# An antibody Fv at the surface of a KTSC domain

The starting design was an antibody Fv set against the strands and loops of a KTSC domain-containing protein from an Acidobacteriota bacterium.

Target: MPRAKKRTNRQRVKSSVIATVGYDAGDRRLEVAFHNGRVYAYLDVPASVYEKLVTAESVGKVFNEEVRPHYKAELVEDAVRV

Starting design: VH: DVQLQESGPSLVKPSQTLSLTCSVTGDSITSDPWSWIRKFPGNRLEYMGFVSTSGETYYNPSLKSRISITRDTSKNQYYLDLNSVTTEDTATYYCANTNRGYWGQGTLVTVSA VL: DIVLTQSPATLSVTPGNSVSLSCRASQSISRALHWYQQKSHESPRLLIKYASTRVSGIPSRFSGSGSGTDFTLSINSVETEDFGMYFCQQPGEGKDTFGGGTKLEIK

Structure prediction before any mutation:
Amino acid sequence: MPRAKKRTNRQRVKSSVIATVGYDAGDRRLEVAFHNGRVYAYLDVPASVYEKLVTAESVGKVFNEEVRPHYKAELVEDAVRV
Amino acid sequence: DVQLQESGPSLVKPSQTLSLTCSVTGDSITSDPWSWIRKFPGNRLEYMGFVSTSGETYYNPSLKSRISITRDTSKNQYYLDLNSVTTEDTATYYCANTNRGYWGQGTLVTVSA
Amino acid sequence: DIVLTQSPATLSVTPGNSVSLSCRASQSISRALHWYQQKSHESPRLLIKYASTRVSGIPSRFSGSGSGTDFTLSINSVETEDFGMYFCQQPGEGKDTFGGGTKLEIK
Repeated sequence: MPRAKKRTNRQRVKSSVIATVGYDAGDRRLEVAFHNGRVYAYLDVPASVYEKLVTAESVGKVFNEEVRPHYKAELVEDAVRV
Repeated sequence: DVQLQESGPSLVKPSQTLSLTCSVTGDSITSDPWSWIRKFPGNRLEYMGFVSTSGETYYNPSLKSRISITRDTSKNQYYLDLNSVTTEDTATYYCANTNRGYWGQGTLVTVSA
Repeated sequence: DIVLTQSPATLSVTPGNSVSLSCRASQSISRALHWYQQKSHESPRLLIKYASTRVSGIPSRFSGSGSGTDFTLSINSVETEDFGMYFCQQPGEGKDTFGGGTKLEIK
């Protein structure tokens, strides 16, 4: 079984900056994997914002306008990478 | 062990294009994103851009109109082109993978008439 | 864009004494802050990742602390090989951001 609430399933998106996006509605947690190899979690994100992001023509634009300035971000740590 | 090595000219004239090569050994350049970073006289570091595992590029907006980063996966190399240089582009140029903490030795490029 | 401000610009210390170096972020970056050392004519060396996690092989006299906007690199009992430049780095969404550096020099 997958590890409960520890892993957010992410889908690929068309963006030069963002590689994949995932959402956990229970935790209101948006995960964004960037092409630079980093994953950030954005906290207390409404489901409506996630839906707007993944249905957008420009995912990067919506992210920069609707997500980055409004929600606290955490860098997802990866101890095996360093 | 992963090693990065910059190569290219040490002297470039104003208005010309600065072109550098990073040769990577010990890992495939398609397995991680790879960056160019420069250090100016006075020790200020500036992030220039990266090429991703899929070949997507990102450029610092301050350089966007002048910078190009490309790669050749068959040679396991990636490249920096910086157009229309001025003396203010004099710096030590590094190729790097800052997710892994890997840096090349750096190469000083002087822009002078 | 996030700005990282390091202080002091230069820190003179006698070997054996302890020092603290400051890095302040212009907005909260949680624990997304790494510390590098760069000695003359060398590549940057990663010391601390995620504000406080020492990289394997880094001496225990180096430690990091802080979260949000205020971060500190501490060096207990400075050794002669510790002199050089220290940079903080924010591993951002699209690029790295670097502080201006602190030069650690012999008093």

All structures and effects described here came from computational prediction, and none was measured. Binder residues carry H: (heavy chain) or L: (light chain), and target residues have no prefix. Numbering is sequential along each chain and follows no antibody scheme.

The heavy chain lay against the target loop holding His35 and Asn36. CDR-L3 ran past Phe34, Tyr40 and Tyr42, while CDR-L1 and CDR-L2 covered Leu75 and Glu77. Between them, Arg38 took polar contacts from both chains. Each mutant was built on, and compared with, the best design so far, called the template.

## The Asn36 loop and Arg38

One would expect the H:Pro33Phe mutant to bind far more weakly than the template. In CDR-H1, the compact proline had rested against Asn36 and Gly37, whereas the mutant could not be placed reliably on the target. A phenyl ring probably needed more room than this loop allowed.

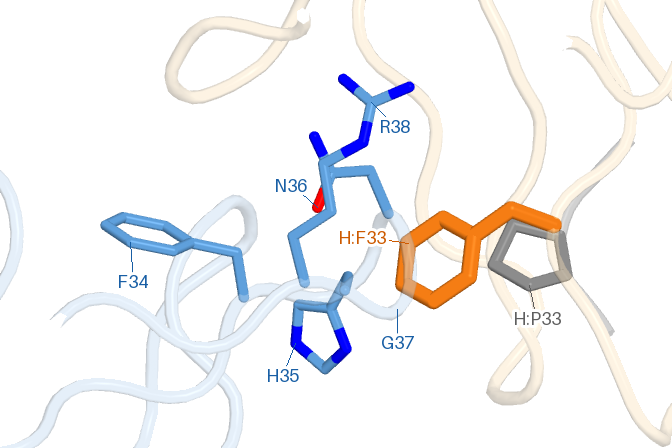
H:Pro33Phe laid onto the template's pose near Asn36 and Gly37, with the old side chain gray, the new one orange and target residues blue. Only one of the repeated predictions is pictured each time, with dashes for its possible hydrogen bonds; the text follows the consensus of the predictions, so the two can differ.

The bottom line on L:Tyr50Gly with L:Asp96Thr was much poorer predicted binding. The CDR-L2 tyrosine had covered Leu75 and Glu77, and the CDR-L3 aspartate had formed a salt bridge with Arg38. No dependable pose emerged without them. Losing either the broad aromatic surface or the negative charge could have been responsible.

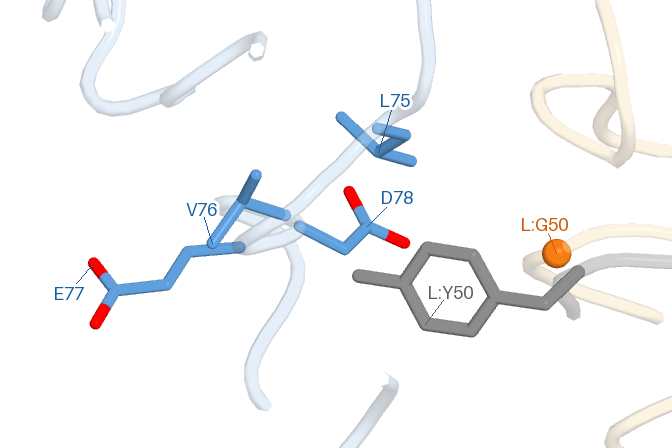
L:Tyr50Gly beside the target stretch from Leu75 to Asp78.

In the mutant combining H:Asn99Glu and L:Lys49Ile, the modelled interaction was greatly weakened. H:Asn99 in CDR-H3 had hydrogen-bonded to Arg38 and the backbone of Asn36, while the framework lysine only grazed Val82. Glutamate might seem a good partner for arginine, but it is longer than asparagine and lacks its side-chain hydrogen-bond donor. That was a plausible cause, although the swaps were not separated and the pose was uncertain.

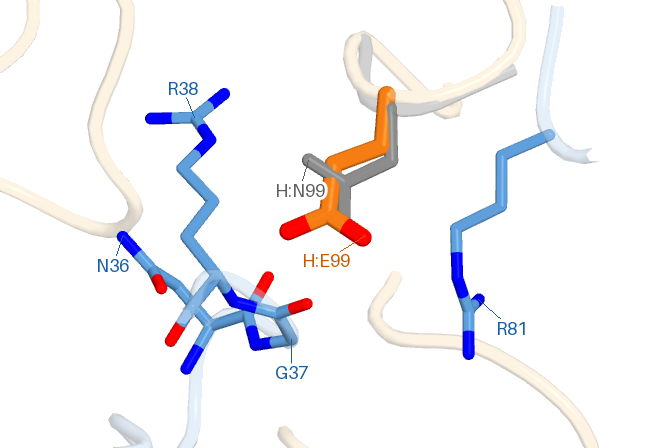
H:Asn99Glu laid onto the template's pose near Asn36, Arg38 and Arg81.

As for H:Asn99Gly with L:Ala32Lys, predicted binding suffered badly. Glycine removed the amide that had linked Asn36 and Arg38. Lysine put a long, charged chain where a CDR-L1 methyl group had touched the hydrophobic Leu75. Either could explain why no convincing complex formed.

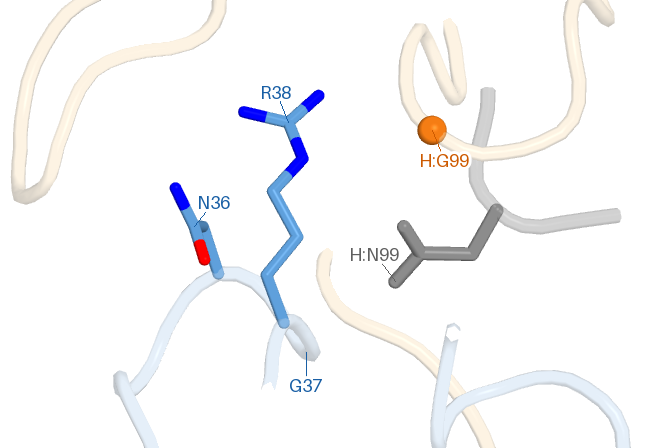
H:Asn99Gly beside Asn36, Gly37 and Arg38.

## The stretch around Leu75 and Glu77

For L:Ser30Leu with L:Arg31Val, the model expected binding to fall steeply. The serine had only brushed Ala73 and Glu74, but the arginine had paired with Glu77. The mutant had no reliable pose. Two hydrophobic side chains probably suited this acidic patch poorly, and valine could not replace the salt bridge.

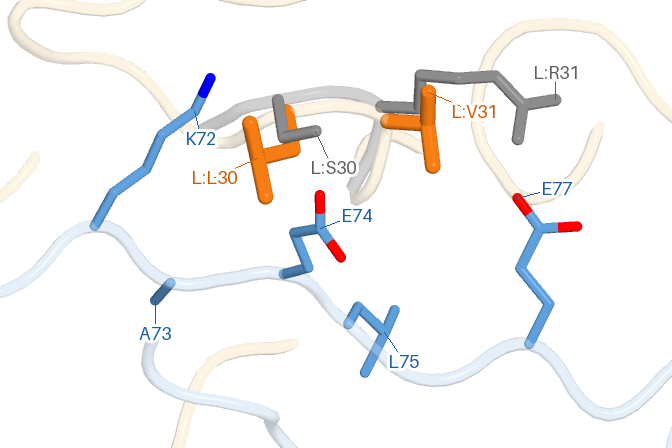
L:Ser30Leu and L:Arg31Val laid onto the template's pose near Ala73, Glu74 and Glu77.

With L:Tyr50Val and L:Val55Met, both in CDR-L2, one would expect a much looser hold on the target. L:Val55 had made only glancing contact with Val82, whereas L:Tyr50 had spread across Leu75 and Glu77. The placement was again uncertain. Both mutants lacking the tyrosine had fared badly, suggesting that its broad ring mattered, though each carried a second swap.

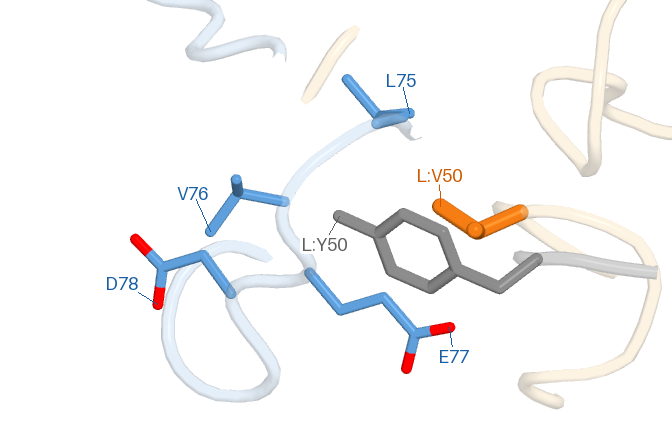
L:Tyr50Val laid onto the template's pose beside Leu75, Val76, Glu77 and Asp78.

For L:Ser30Ala, the verdict was improved predicted binding. Alanine skimmed Ala73 and Glu74 just as serine had, and elsewhere the salt bridge from H:Asp32 to Arg81 disappeared. These contacts did not explain the gain, although the serine hydroxyl was evidently dispensable. This mutant became the template.

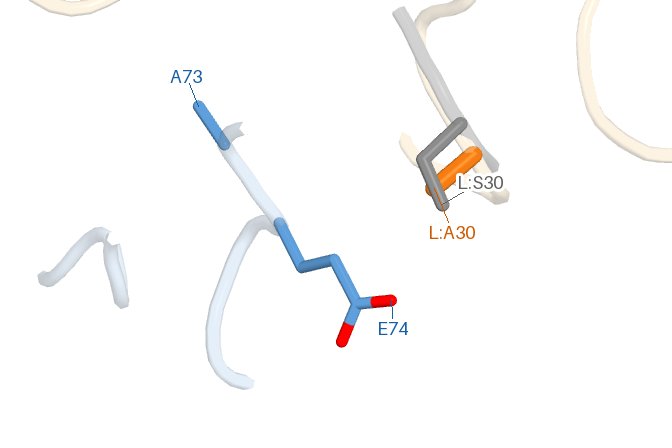
L:Ser30Ala next to Ala73 and Glu74.

## The interface rim and CDR-L3

In the H:Asp32Glu mutant, the computed interaction was sharply weakened. This CDR-H1 aspartate no longer had a stable target partner in the template, and lengthening it left no trustworthy pose. The contacts offered no explanation, but keeping the charge was clearly not enough.

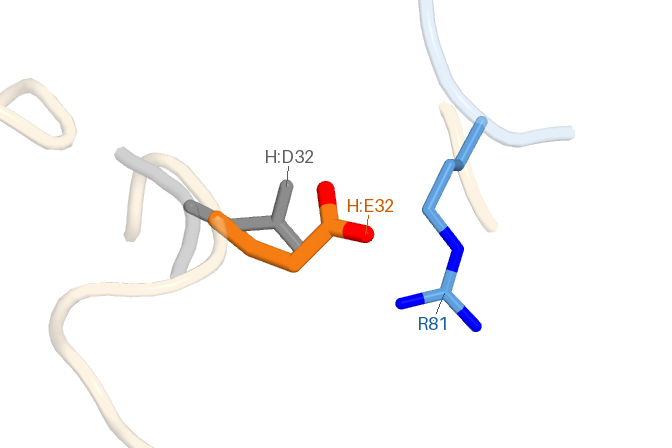
H:Asp32Glu laid onto the template's pose near Arg81.

When it came to L:Lys95Leu, predicted binding suffered, though less severely. The CDR-L3 lysine had lightly touched Arg38, while leucine made no lasting target contact. H:Tyr58 newly packed against Val17, but that did not compensate. The reason for the loss was unclear, and the lysine stayed.

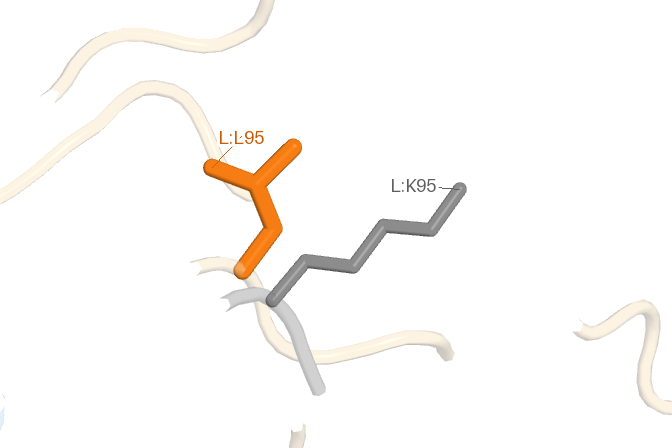
L:Lys95Leu, with no target residue close enough to be drawn.

For L:Arg31Leu with L:Gly92Tyr, the model anticipated a large drop in binding. Leucine gave up the salt bridge to Glu77. Tyrosine added a bulky ring where the glycine backbone had hydrogen-bonded to Asn36 and Arg38. With no settled pose, lost charge pairing and crowding of CDR-L3 both remained possible causes.

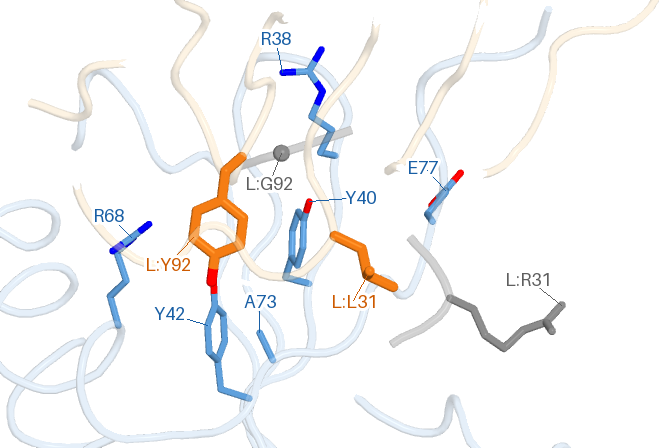
L:Gly92Tyr and L:Arg31Leu, with Arg38, Tyr40, Tyr42, Arg68 and Glu77 among the target residues drawn.

One would expect the mutant carrying L:Ala32Gly and L:Gly94Leu to bind more tightly than the template. L:Gly94 had offered a backbone hydrogen bond to Asn36, and the leucine instead packed against Val17 and Phe34. L:Gly92 also lost its bond to Asn36, and L:Gly32 only grazed Leu75, where alanine had packed. Covering the hydrophobic pair plausibly outweighed these losses, though neither swap was tested alone. Both entered the template.

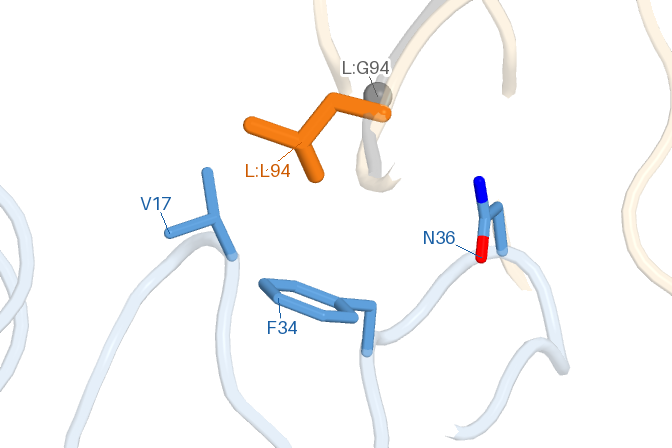
L:Gly94Leu beside Val17, Phe34 and Asn36.

## CDR-H1 and CDR-H2

The upshot of H:Thr53Tyr was essentially unchanged predicted binding. The CDR-H2 threonine had no persistent target contact, whereas tyrosine reached Arg81 and lay against it. Aromatic rings often pair well with arginine, but this one may have been too exposed to add much. The template kept its threonine.

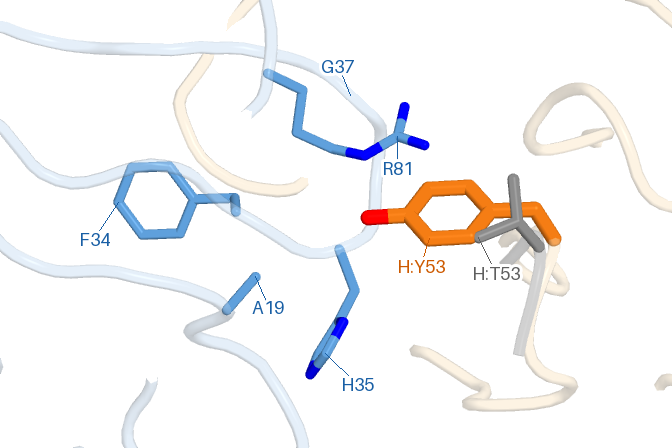
H:Thr53Tyr with Phe34, His35, Gly37 and Arg81 among the target residues drawn.

In the mutant with H:Pro33Ala and H:Thr53Ser, the modelled interaction was strengthened. Alanine packed on Asn36 as proline had, and serine, like threonine, had no regular target partner. The contacts therefore did not account for the gain. Smaller side chains, or release from proline's backbone constraint, may have let the loops settle better. The pair was carried forward.

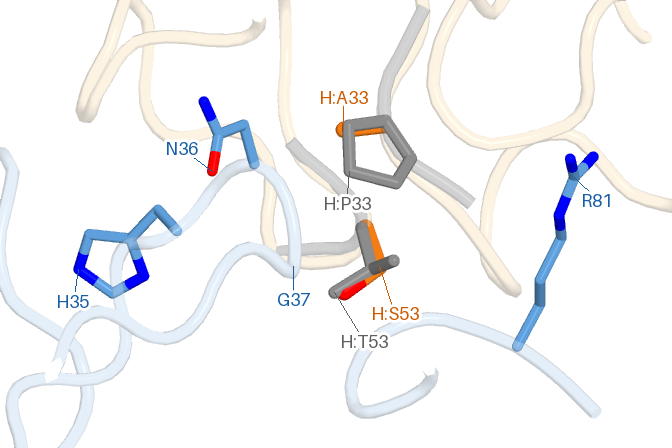
H:Pro33Ala and H:Thr53Ser near His35, Asn36, Gly37 and Arg81.

## The loops facing Leu75, Arg38 and Asn36

In the case of L:Gly32Val, predicted binding suffered heavily. Glycine had made only faint contact with Leu75, and the valine mutant could not be positioned with confidence. Although valine's chemistry suits a leucine neighbour, its branched shape probably did not fit. Glycine and alanine had both been accommodated here, whereas designs with valine or lysine fared badly.

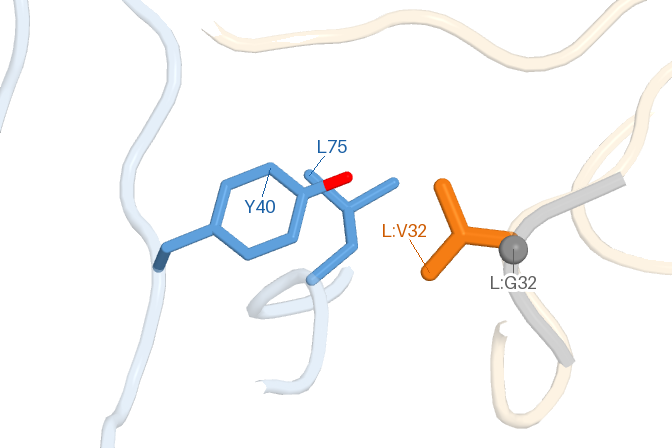
L:Gly32Val laid onto the template's pose near Tyr40 and Leu75.

For L:Gly92Ser, the model expected binding to fall a long way. Glycine had hydrogen-bonded to Arg38 through its backbone. In the mutant the binder shifted, and serine bonded to Asn9 through its side chain and to Arg12 through its backbone. These bonds belonged to a different, less favorable pose. Together with the earlier tyrosine mutant, this suggested that the original fit needed glycine's small size or backbone freedom.

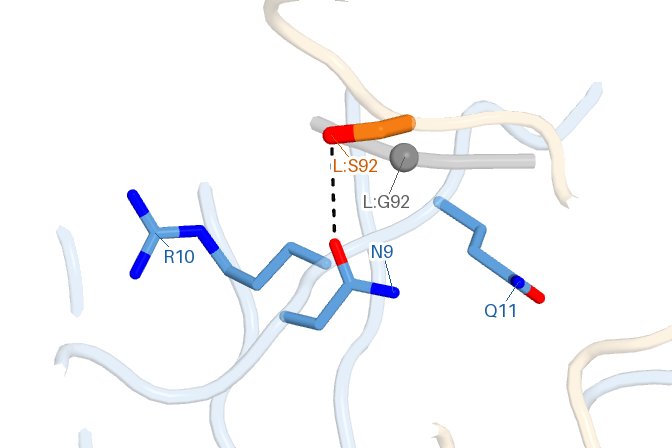
L:Gly92Ser near Asn9, Arg10 and Gln11, with the earlier binder laid onto the new pose.

One would expect H:Ala33Leu with H:Arg100Asn to give far weaker binding than the template. Leucine still packed on Asn36, and neither arginine nor asparagine at H:100 in CDR-H3 held a target contact, so the contacts left the loss unexplained. Excess bulk at H:33 would agree with the phenylalanine result, but the arginine might also have supported its own loop.

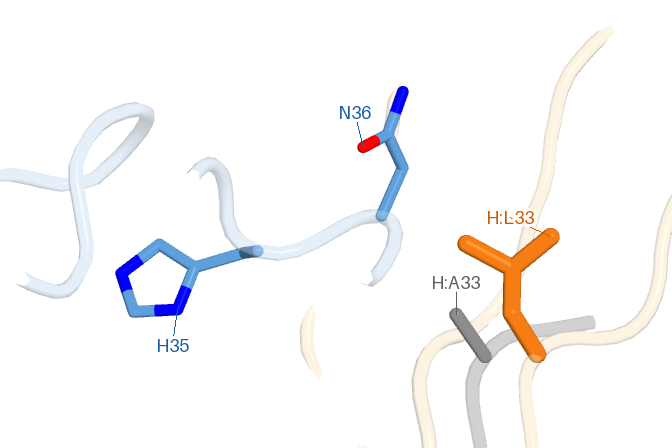
H:Ala33Leu beside His35 and Asn36.

## The whole interface

The best design was the template carrying L:Ser30Ala, L:Ala32Gly, L:Gly94Leu, H:Pro33Ala and H:Thr53Ser. Its modelled interface was confident, and it was predicted to bind far better than the starting design.

Final design: VH: DVQLQESGPSLVKPSQTLSLTCSVTGDSITSDAWSWIRKFPGNRLEYMGFVSSSGETYYNPSLKSRISITRDTSKNQYYLDLNSVTTEDTATYYCANTNRGYWGQGTLVTVSA VL: DIVLTQSPATLSVTPGNSVSLSCRASQSIARGLHWYQQKSHESPRLLIKYASTRVSGIPSRFSGSGSGTDFTLSINSVETEDFGMYFCQQPGELKDTFGGGTKLEIK

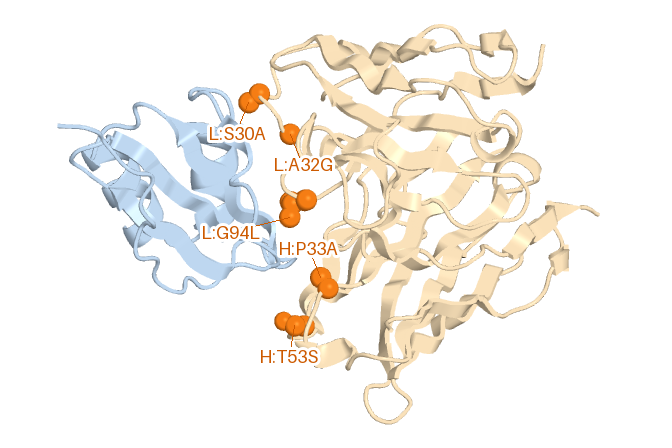
The final complex, with the target pale blue, the binder pale orange and side chains that differ from the start as orange spheres.

The predictions favored a polar network around Arg38: a carboxylate at L:Asp96, hydrogen bonds from H:Thr98 and H:Asn99, and the backbone of L:Gly92. L:Gln90 and the backbone of L:Pro91 bonded to Tyr40, while L:Glu93 bonded to Tyr42 and formed a salt bridge with Arg68. H:Phe50, H:Ser52 and H:Glu56 covered His35. Several of these positions were never varied, so their roles rested on the modelled contacts alone.

On either side, the favored design matched the target's local chemistry. It placed hydrophobic L:Leu94 on Val17 and Phe34, and positively charged L:Arg31 at Glu77. Aromatic L:Tyr50 lay across Leu75, Glu77 and Asp78, hydrogen-bonding to the backbone of Asp78. One possible weakness remained in L:Lys49, which sat near the like charge of Arg81.

Small residues were preferred at the close approaches: alanine at H:33 and L:30, glycine or alanine at L:32, and glycine at L:92. The predictions argued against adding bulk at those sites, lengthening H:Asp32, or giving up the partners of Arg38, Leu75 and Glu77, although the evidence on those partners came from paired swaps.